The target was the C2 tensin-type domain of human TPTE2, a phosphatidylinositol 3,4,5-trisphosphate 3-phosphatase. The site spanned a face of beta strands, a short helix and adjoining loops.

Target sequence: RRILFIKRFIIYSIRGDVCDLKVQVVMEKKVVFSSTSLGNCSILHDIETDKILINVYDGPPLYDDVKVQFFSSNLPKYYDNCPFFFWFNTSFIQNNRLCLPRNELDNPHKQKAWKIYPPEFAVEILFGEK

Starting antibody Fv: VH: EVQLVQSGAEVKKPGASVKVSCKASGYTYTSRRMHWVRQAPGQGLEWIGYINPEDGTTTYRRKFQGRVTMTADTSTSTVYMELSSLRSEDTAVYYCARKMLLRPPFYLKEYWGQGTLVTVSS VL: DVQVTQSPSSLSASVGDRVTITCRSSQSPNSSGGFSSISWYLHKPGKAPQLLIYEEDFRASGVPDRFSGSGSGTDFTLTISSLQPEDFATYYCQQNNGDLWTFGQGTKVEIK

Backbone model:
């Protein structure tokens, strides 16, 4: 069992009209981190390069299967507020980094999301071991 | 391959204006800003400002406000920097620069033009 | 306006030396609530500036791992772990406050 801590999320190619994207981390069917909770992250929008950085302070220890899911209230109703999610296992993370291009995300809305999230859309997680 | 190609060297008299061009090629998506930076002989790097070529918005360093104008021609992928009321201290090499995110693994890379020498002398 | 100050203004070193350059900003990168970052550049006469480090500690594409960045708040450091002949140059730190770029005055690294 490899224990990892999320240090930073980076969300690439996100435009201003979808900039309210929020993230939750789920482990053992419980939300263990939410970007909307007070106190333990900062959210910075780099307008020049169209990316969002979520810096996580004192995040929970993660192990085994972990789900990451994203939410936005600025999307059409048929998205059910969750345009993308994915799973990973901490034992398969290499170089303390996970980077998923758009086509590697679980996308319950299929081609509809591609009209909002361009081909360059991607999610990256930077991990630490402590 | 991304390239930023600038116009050639210029010699100007005090009080004149200079317009330097920077043409971008070799990529399909860009950051929203083209920056301009200069270096006078024996001096450090000095940021002048930027333009967003998509909507024409600009931000200039206060020192240059009123003397610099940046414009863009999206049909030719070219941006321009014009500096007016030239003085001898405006003698410098002028560079354009742009950020780009490289596709996976994601890395930030900056592209710089080759530089344009502007000489202001009587 | 943001002020960015480097130290030292110049230094002499030999190939193989560990070199450390510091950068201090008058304003924290996070003070505005918008994006802000510290970058480091290498500049040689007759060439365009070259980005080495961005966002405090990330190496730019193609930059050797002997270059590393660190720091937080208002104090930042560029370290060259083992100086090579091609590293004799002037180094600049730069603060991007989400809108403006501000360069430090530069640090010239010369061969001893």
């Amino acid at each position: 069992r490899r224990i990892l801590f999320i240090k930073r999320f980076i969300i690439y190619s996100i435009r201003g009209d979808v900039c309210d994207l929020k993230v939750q981390v789920v482990m053992e069917k419980k939300v263990v981190f939410s970007s909307t909770s007070l106190g333990n992250c900062s959210i910075l929008h780099d307008i020049e390069t169209d990316k969002i950085l979520i810096n996580v302070y004192d995040g929970p220890p993660l192990y085994d299967d972990v789900k990451v899911q994203f939410f936005s209230s600025n999307l059409p109703k048929y998205y059910d507020n969750c345009p993308f999610f994915f799973w990973f296992n901490t034992s398969f993370i290499q170089n303390n980094r996970l980077c998923l291009p758009r086509n590697e995300l679980d996308n319950p809305h299929k081609q509809k999301a591609w009209k909002i999230y361009p081909p360059e859309f991607a999610v990256e997680i930077l991990f630490g071991e402590k | 391959e991304v390239q930023l190609v600038q116009s050639g060297a210029e010699v100007k008299k005090p009080g004149a204006s200079v317009k330097v061009s920077c043409k971008a090629s070799g990529y399909t998506y860009t950051s929203r800003r083209m920056h301009w930076v200069r270096q006078a002989p024996g001096q450090g790097l000095e940021w002048i400002g930027y333009i967003n070529p998509e909507d024409g918005t600009t931000t200039y360093r206060r020192k240059f406000q009123g003397r610099v104008t940046m414009t863009a021609d999206t049909s030719t992928s070219t941006v321009y920097m014009e500096l007016s009321s030239l003085r001898s201290e405006d003698t410098a090499v002028y560079y354009c620069a742009r950020k780009m995110l490289l596709r996976p693994p994601f890395y930030l890379k900056e592209y710089w033009g080759q530089g344009t020498l502007v000489t202001v002398s009587s | 306006d943001v002020q960015v100050t480097q130290s030292p203004s110049s230094l002499s070193a030999s190939v193989g030396d560990r070199v450390t350059i510091t950068c201090r900003s008058s304003q924290s990168p996070n003070s505005s609530g918008g994006f802000s970052s510290i970058s480091w550049y290498l500049h040689k006469p007759g060439k365009a500036p070259q980005l080495l480090i961005y966002e405090e500690d990330f190496r730019a594409s193609g930059v050797p791992d002997r270059f590393s960045g660190s720091g937080s708040g208002t104090d930042f450091t560029l370290t060259i772990s083992s100086l090579q002949p091609e590293d004799f140059a002037t180094y600049y730190c730069q603060q991007n406050n989400g809108d403006l770029w501000t360069f430090g005055q530069g640090t010239k690294v010369e061969i001893k």

All structures and binding effects described here came from computational prediction, with nothing measured at the bench. Binder residues carry H: (heavy) or L: (light) and are numbered sequentially along each chain; unprefixed residues belong to the target. Each variant was built on the best design so far, called the reference.

In the starting model, H:Arg33, H:His35 and H:Lys99 converged on Glu48 in the helix. H:Leu101 and H:Phe106 covered Tyr12, while L:Glu55 paired with Arg8 and Lys51.

H:p.Arg103Lys/L:p.Phe35Thr vs. the reference: predicted binding was far weaker. H:Arg103 had rested against Glu120, and L:Phe35 against Asp46 and Leu53. Lysine kept the charge, whereas threonine gave up a broad aromatic surface. That loss may have mattered, but the complex could not be modelled reliably, and both edits were dropped.

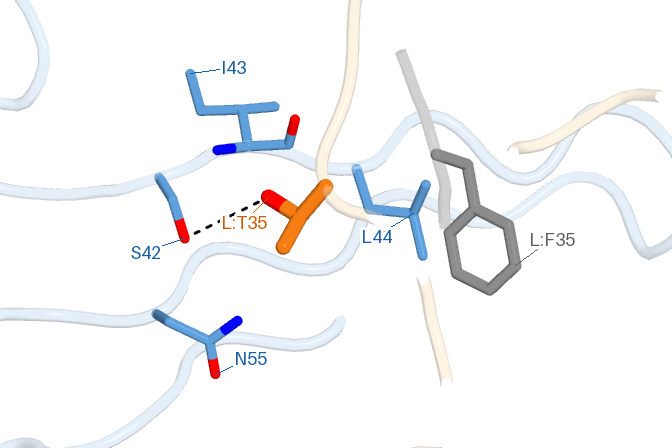
L:p.Phe35Thr near Ser42, Ile43, Leu44 and Asn55, with the old binder overlaid on the new pose (old side chain gray, new orange, target blue). The close-ups each come from a single predicted structure, whose polar contacts are dashed; the text counts only contacts that most of the models share.

H:p.Phe106Met/L:p.Gly33Tyr probably left the binder holding the target far less tightly, according to the prediction. H:Phe106, in CDR-H3, had lain across Tyr12, Cys99 and Ala122, while L:Gly33 had only grazed Leu44. Flexible methionine may have replaced the flat ring poorly, or tyrosine may have crowded CDR-L1. The new pose was too uncertain to decide, and neither edit was kept.

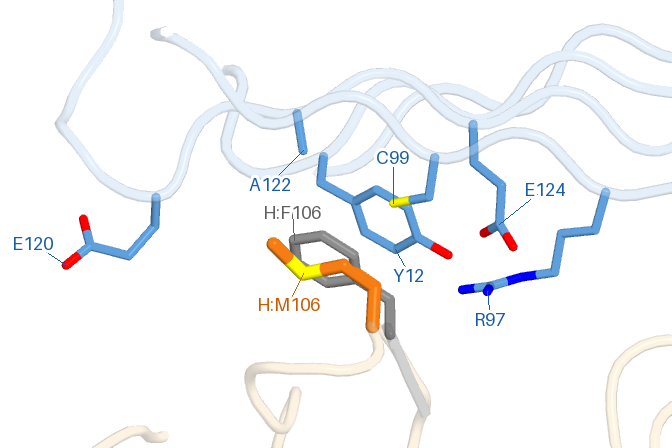
H:p.Phe106Met with Tyr12, Cys99 and Ala122.

When we introduced H:p.Lys99Leu/H:p.Leu102Glu/L:p.Leu100Ser, what we saw was much looser predicted binding. H:Lys99 had contacted Thr49 and formed a salt bridge with Glu48, which leucine cannot make. Neither replaced leucine had touched the target steadily. Removing a positive charge and adding a negative one may have suited this acidic region badly, but no dependable pose emerged to single out an edit. The reference stood.

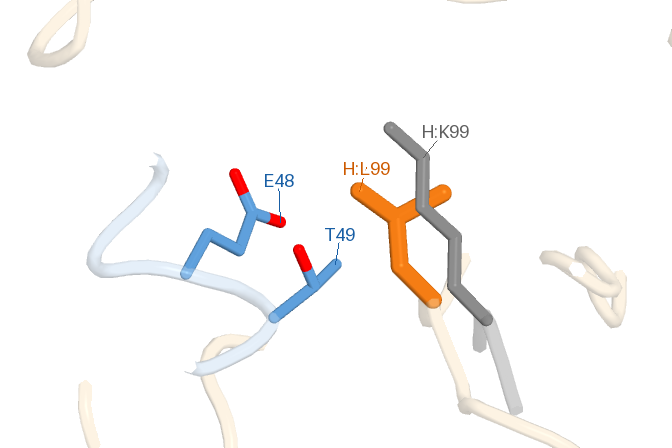
H:p.Lys99Leu beside Glu48 and Thr49.

The H:p.Phe106Leu/L:p.Asn30Tyr variant was predicted to be a far worse binder than the reference. Leucine remained hydrophobic but lacked the ring that had covered Tyr12, Cys99 and Ala122. Tyrosine added bulk where L:Asn30 had made no lasting contact. With the binder's placement unresolved, either could have been responsible, and both were discarded.

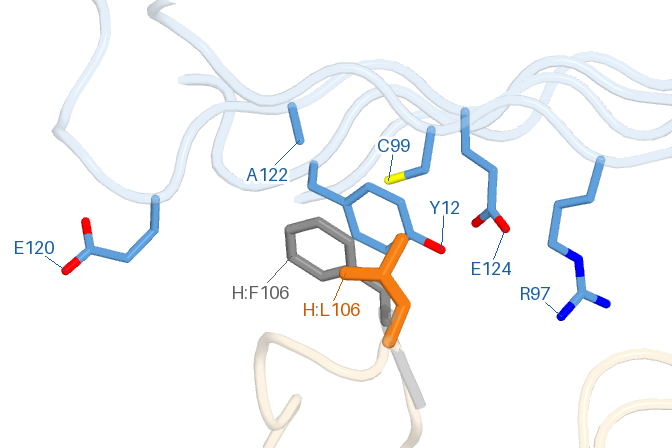
H:p.Phe106Leu with Tyr12, Cys99 and Ala122.

For modelled binding, H:p.Phe106His/L:p.Phe35Gly was very harmful. Histidine offered the Tyr12 patch a smaller, more polar ring, and glycine removed the side chain that had met Asp46 and Leu53. Thinning two hydrophobic contacts at once was a plausible cause, although the new geometry was unreliable. The reference was unchanged.

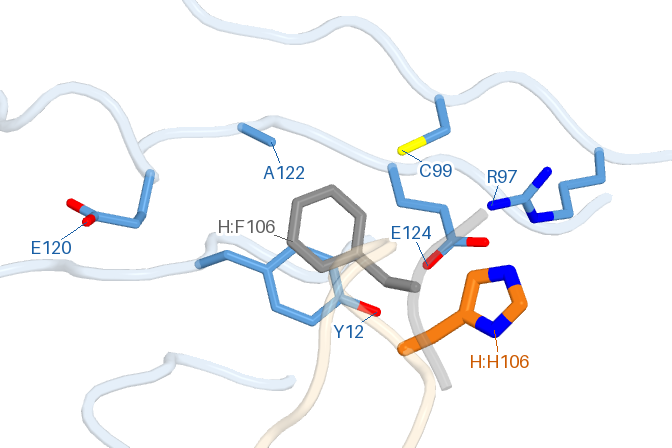
H:p.Phe106His with Tyr12, Cys99 and Ala122.

Predicted affinity for H:p.Phe106Tyr/L:p.Phe35Tyr: compromised. H:Tyr106 preserved the old ring's contacts and reached Glu120, hydrogen bonding to its backbone. L:Tyr35 kept Leu53 but exchanged Asp46 for Leu44 and Asn55. The binder shifted, gaining hydrogen bonds from H:Tyr29 to Glu120 and from H:Ser31 to Glu48. These contacts did not explain the decline, and the pair was set aside.

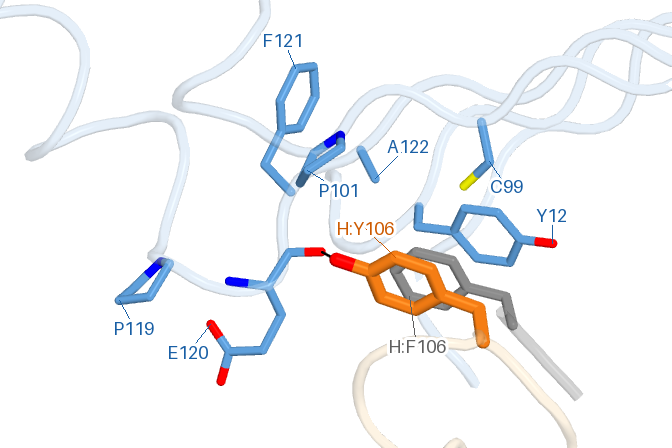
H:p.Phe106Tyr with Tyr12, Cys99, Glu120 and Ala122.

H:p.Arg32Tyr/H:p.His35Arg/L:p.Phe35Trp/L:p.Glu55Asn vs. the reference: computed binding was far weaker. H:Arg32 had gripped Ile47 and paired with Asp50, H:His35 had hydrogen bonded to Glu48, and L:Glu55 had bridged Arg8 and Lys51. The edits removed the charges behind those salt bridges and enlarged two other interface residues. Lost attraction or crowding could explain the result, but no credible pose was found. None was retained.

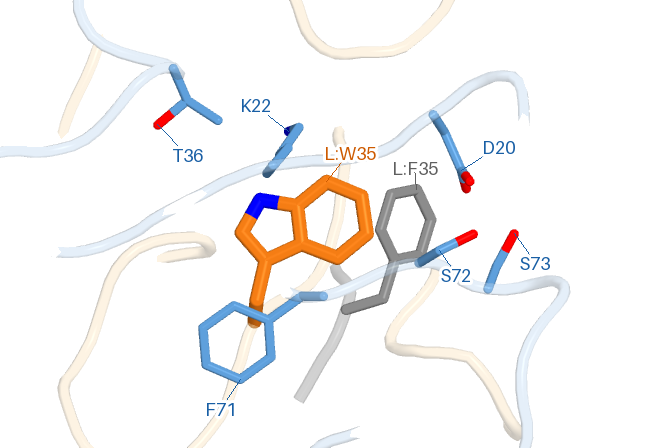
L:p.Phe35Trp near Asp20, Lys22, Thr36 and Phe71, with the old binder overlaid on the new pose.

In the prediction, H:p.Leu101Ile/L:p.Gly34Thr/L:p.Gly98Asn probably left the binder attached much less tightly. H:Leu101 had sat against Tyr12 and Thr49, L:Gly34 had brushed Leu44, and L:Gly98 had lacked a steady partner. Adding beta-branched residues and replacing glycines can restrict loop shape, but the uncertain structure left the cause open. The variant was dropped.

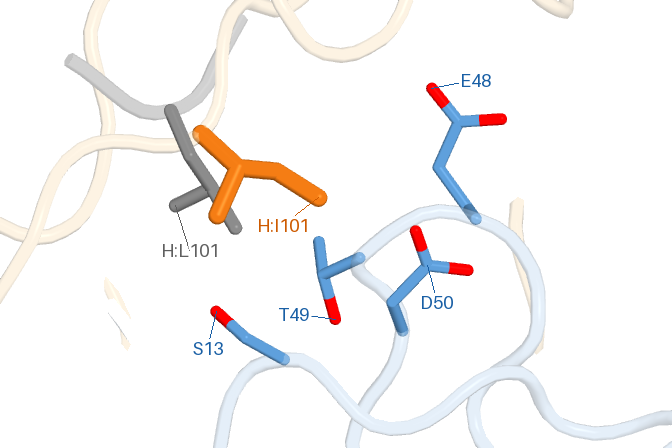
H:p.Leu101Ile near Ser13, Glu48, Thr49 and Asp50, with the old binder overlaid on the new pose.

On introducing H:p.Arg103Met/L:p.Asn30Ile/L:p.Phe35Tyr/L:p.Phe58Tyr, we saw far looser modelled binding. Methionine removed a positive charge beside Glu120, and isoleucine replaced a residue with no stable contact. The tyrosines added hydroxyls to rings that had touched Leu53 and Leu126, perhaps a poor fit for such nonpolar neighbours. The new contacts could not be trusted, and the reference remained.

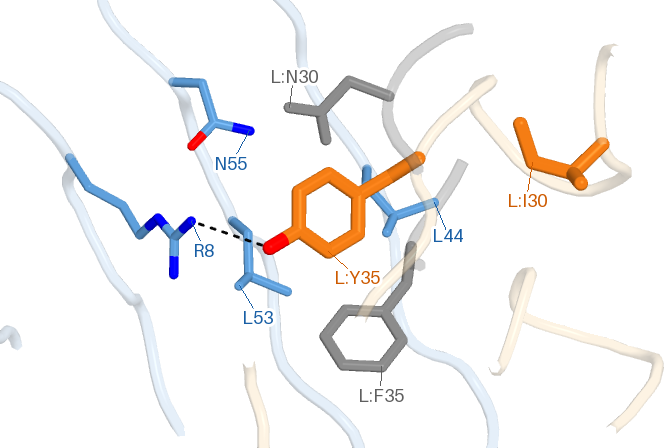
L:p.Phe35Tyr/L:p.Asn30Ile near Arg8, Leu44, Leu53 and Asn55, with the old binder overlaid on the new pose.

The H:p.Arg32Lys/H:p.Phe106Tyr/L:p.Phe35Tyr/L:p.Ser36Ile variant was predicted to be about as good a binder as the reference. H:Lys32 kept the Asp50 salt bridge but released Ile47 and Glu48. H:Tyr106 again bonded to the Glu120 backbone, L:Tyr35 met Leu44, Leu53 and Asn55, and L:Ile36, like the serine, made no steady contact. As the pose shifted, L:Glu55 and L:Glu56 gained interactions with Arg8, and L:Asn30 with Tyr57, while H:Lys99 lost its bridge to Glu48. Gains and losses apparently cancelled, and the edits were not adopted.

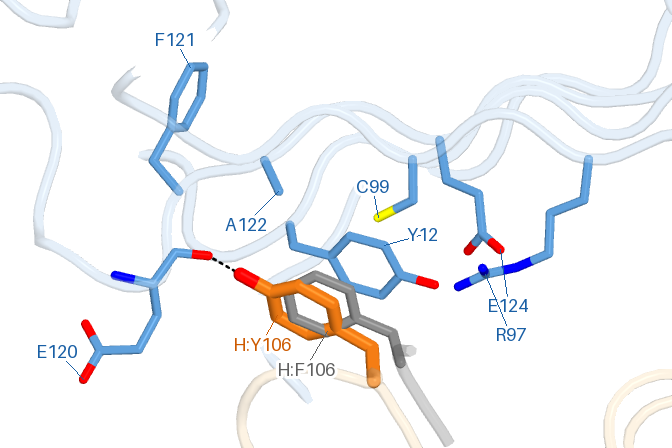
H:p.Phe106Tyr with Tyr12, Cys99, Glu120 and Ala122.

For predicted binding, H:p.Pro104Met/H:p.Leu108Gln/L:p.Gly34Val/L:p.Phe58Ile was harmful. The first three positions had only skimmed Pro101, Thr49 and Leu44, respectively, whereas L:Phe58 had leaned on Leu126. Losing that ring, or reshaping loops by replacing proline and glycine, may have contributed, though the resulting pose was doubtful. The starting design remained the reference.

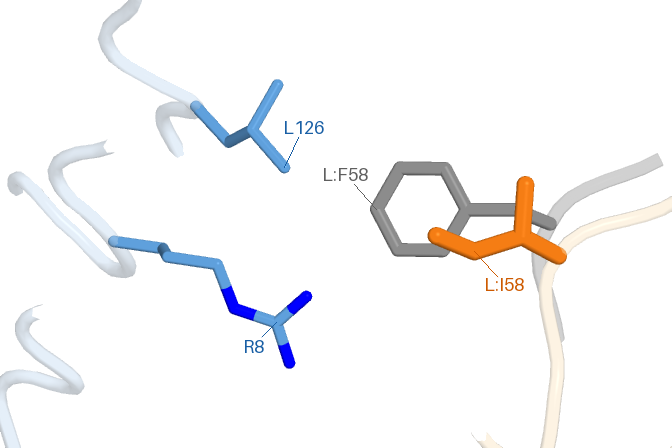
L:p.Phe58Ile beside Arg8 and Leu126.

Predicted affinity for H:p.Lys99Leu/L:p.Asn96Arg/L:p.Gly98Asn: improved. H:Leu99 surrendered the salt bridge but still lay against Glu48 and Thr49. In CDR-L3, where L:Asn96 had scarcely reached Glu48, arginine paired with both Asp46 and Glu48, despite the nearby positive Lys51. L:Asn98 added hydrogen bonds to the His45 and Ile47 backbone, which glycine had not engaged. Elsewhere, L:Asn30 met Leu44 and L:Phe35 met His45. The light chain seemingly took over the lysine's charge pairing, a compensation absent from the earlier H:Leu99 variant. All three edits entered the new reference.

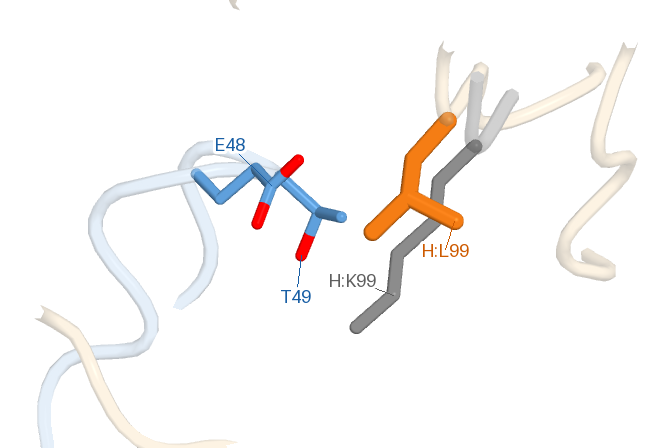
H:p.Lys99Leu beside Glu48 and Thr49.

H:p.Glu110Ile/L:p.Leu100Ser vs. the reference: predicted binding was stronger. Neither position touched the target consistently before or after, and L:Asn30 lost its contact with Leu44, so the contacts offered no explanation. An indirect effect on loop shape or overall charge was possible. Both edits were carried forward.

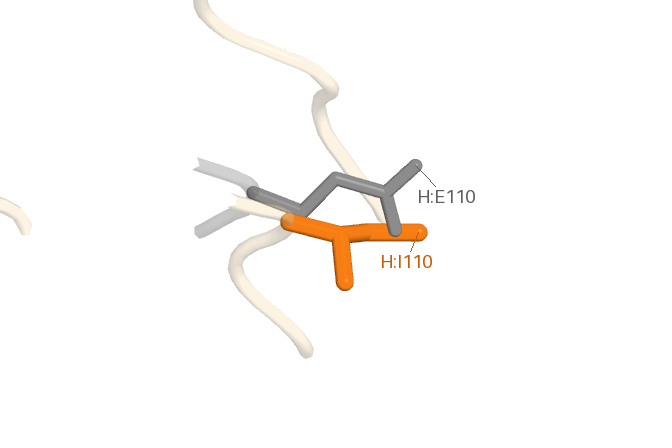
H:p.Glu110Ile, with no target residue close enough to draw.

H:p.Leu101Ile/H:p.Pro105Thr/H:p.Phe106Tyr/L:p.Gly34Thr probably left the binder holding the target more tightly, as modelled. H:Ile101 touched Tyr12 and Thr49, where the reference's leucine had reached only Tyr12. H:Thr105 made a backbone hydrogen bond with Arg97, whereas proline had lacked a steady contact. H:Tyr106 kept the aromatic packing and added backbone-mediated hydrogen bonds with Tyr12 and Glu120. L:Thr34, like glycine, merely grazed Leu44. H:Tyr107 settled against Arg97 and L:Glu56 paired with Arg8 alongside L:Glu55, while H:Leu108 left Thr49. Three of these edits had appeared in variants that brought no gain, so the benefit likely depended on context and could not be assigned to one. All four were kept.

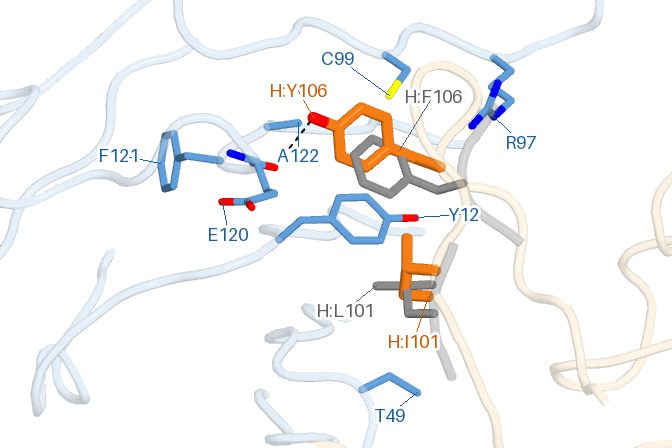
H:p.Phe106Tyr/H:p.Leu101Ile with Tyr12, Thr49, Arg97, Cys99, Glu120 and Ala122.

That variant was the best overall, with a confidently modelled interface and far better predicted binding than the start.

Final sequence: VH: EVQLVQSGAEVKKPGASVKVSCKASGYTYTSRRMHWVRQAPGQGLEWIGYINPEDGTTTYRRKFQGRVTMTADTSTSTVYMELSSLRSEDTAVYYCARLMILRPTYYLKIYWGQGTLVTVSS VL: DVQVTQSPSSLSASVGDRVTITCRSSQSPNSSGTFSSISWYLHKPGKAPQLLIYEEDFRASGVPDRFSGSGSGTDFTLTISSLQPEDFATYYCQQRNNDSWTFGQGTKVEIK

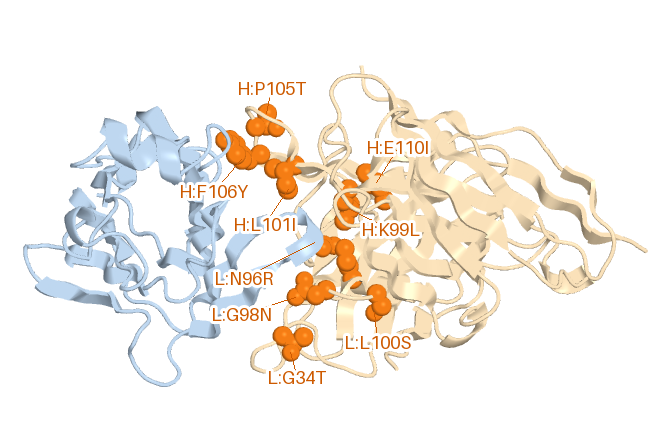
The whole final complex, with the target pale blue, the binder pale orange and side chains differing from the start as orange spheres.

The predictions favored surrounding Asp46 and Glu48 with positive and hydrogen-bonding side chains, supplied by H:Arg33, H:His35 and L:Arg96, with L:Asn98 bonding to the adjacent backbone. They favored aliphatic residues at H:99 and H:101 against Thr49, and phenylalanine or, in the final setting, tyrosine at H:106 over Tyr12, Cys99 and Ala122. H:Thr105 and H:Tyr107 engaged Arg97, phenylalanines at L:35 and L:58 covered Leu53 and Leu126, and glutamates at L:55 and L:56 answered Arg8. The predictions disfavored variants that shrank the interface rings or removed salt-bridging charges without replacement. Because every edit came with others, these preferences applied to combinations more firmly than to any single residue.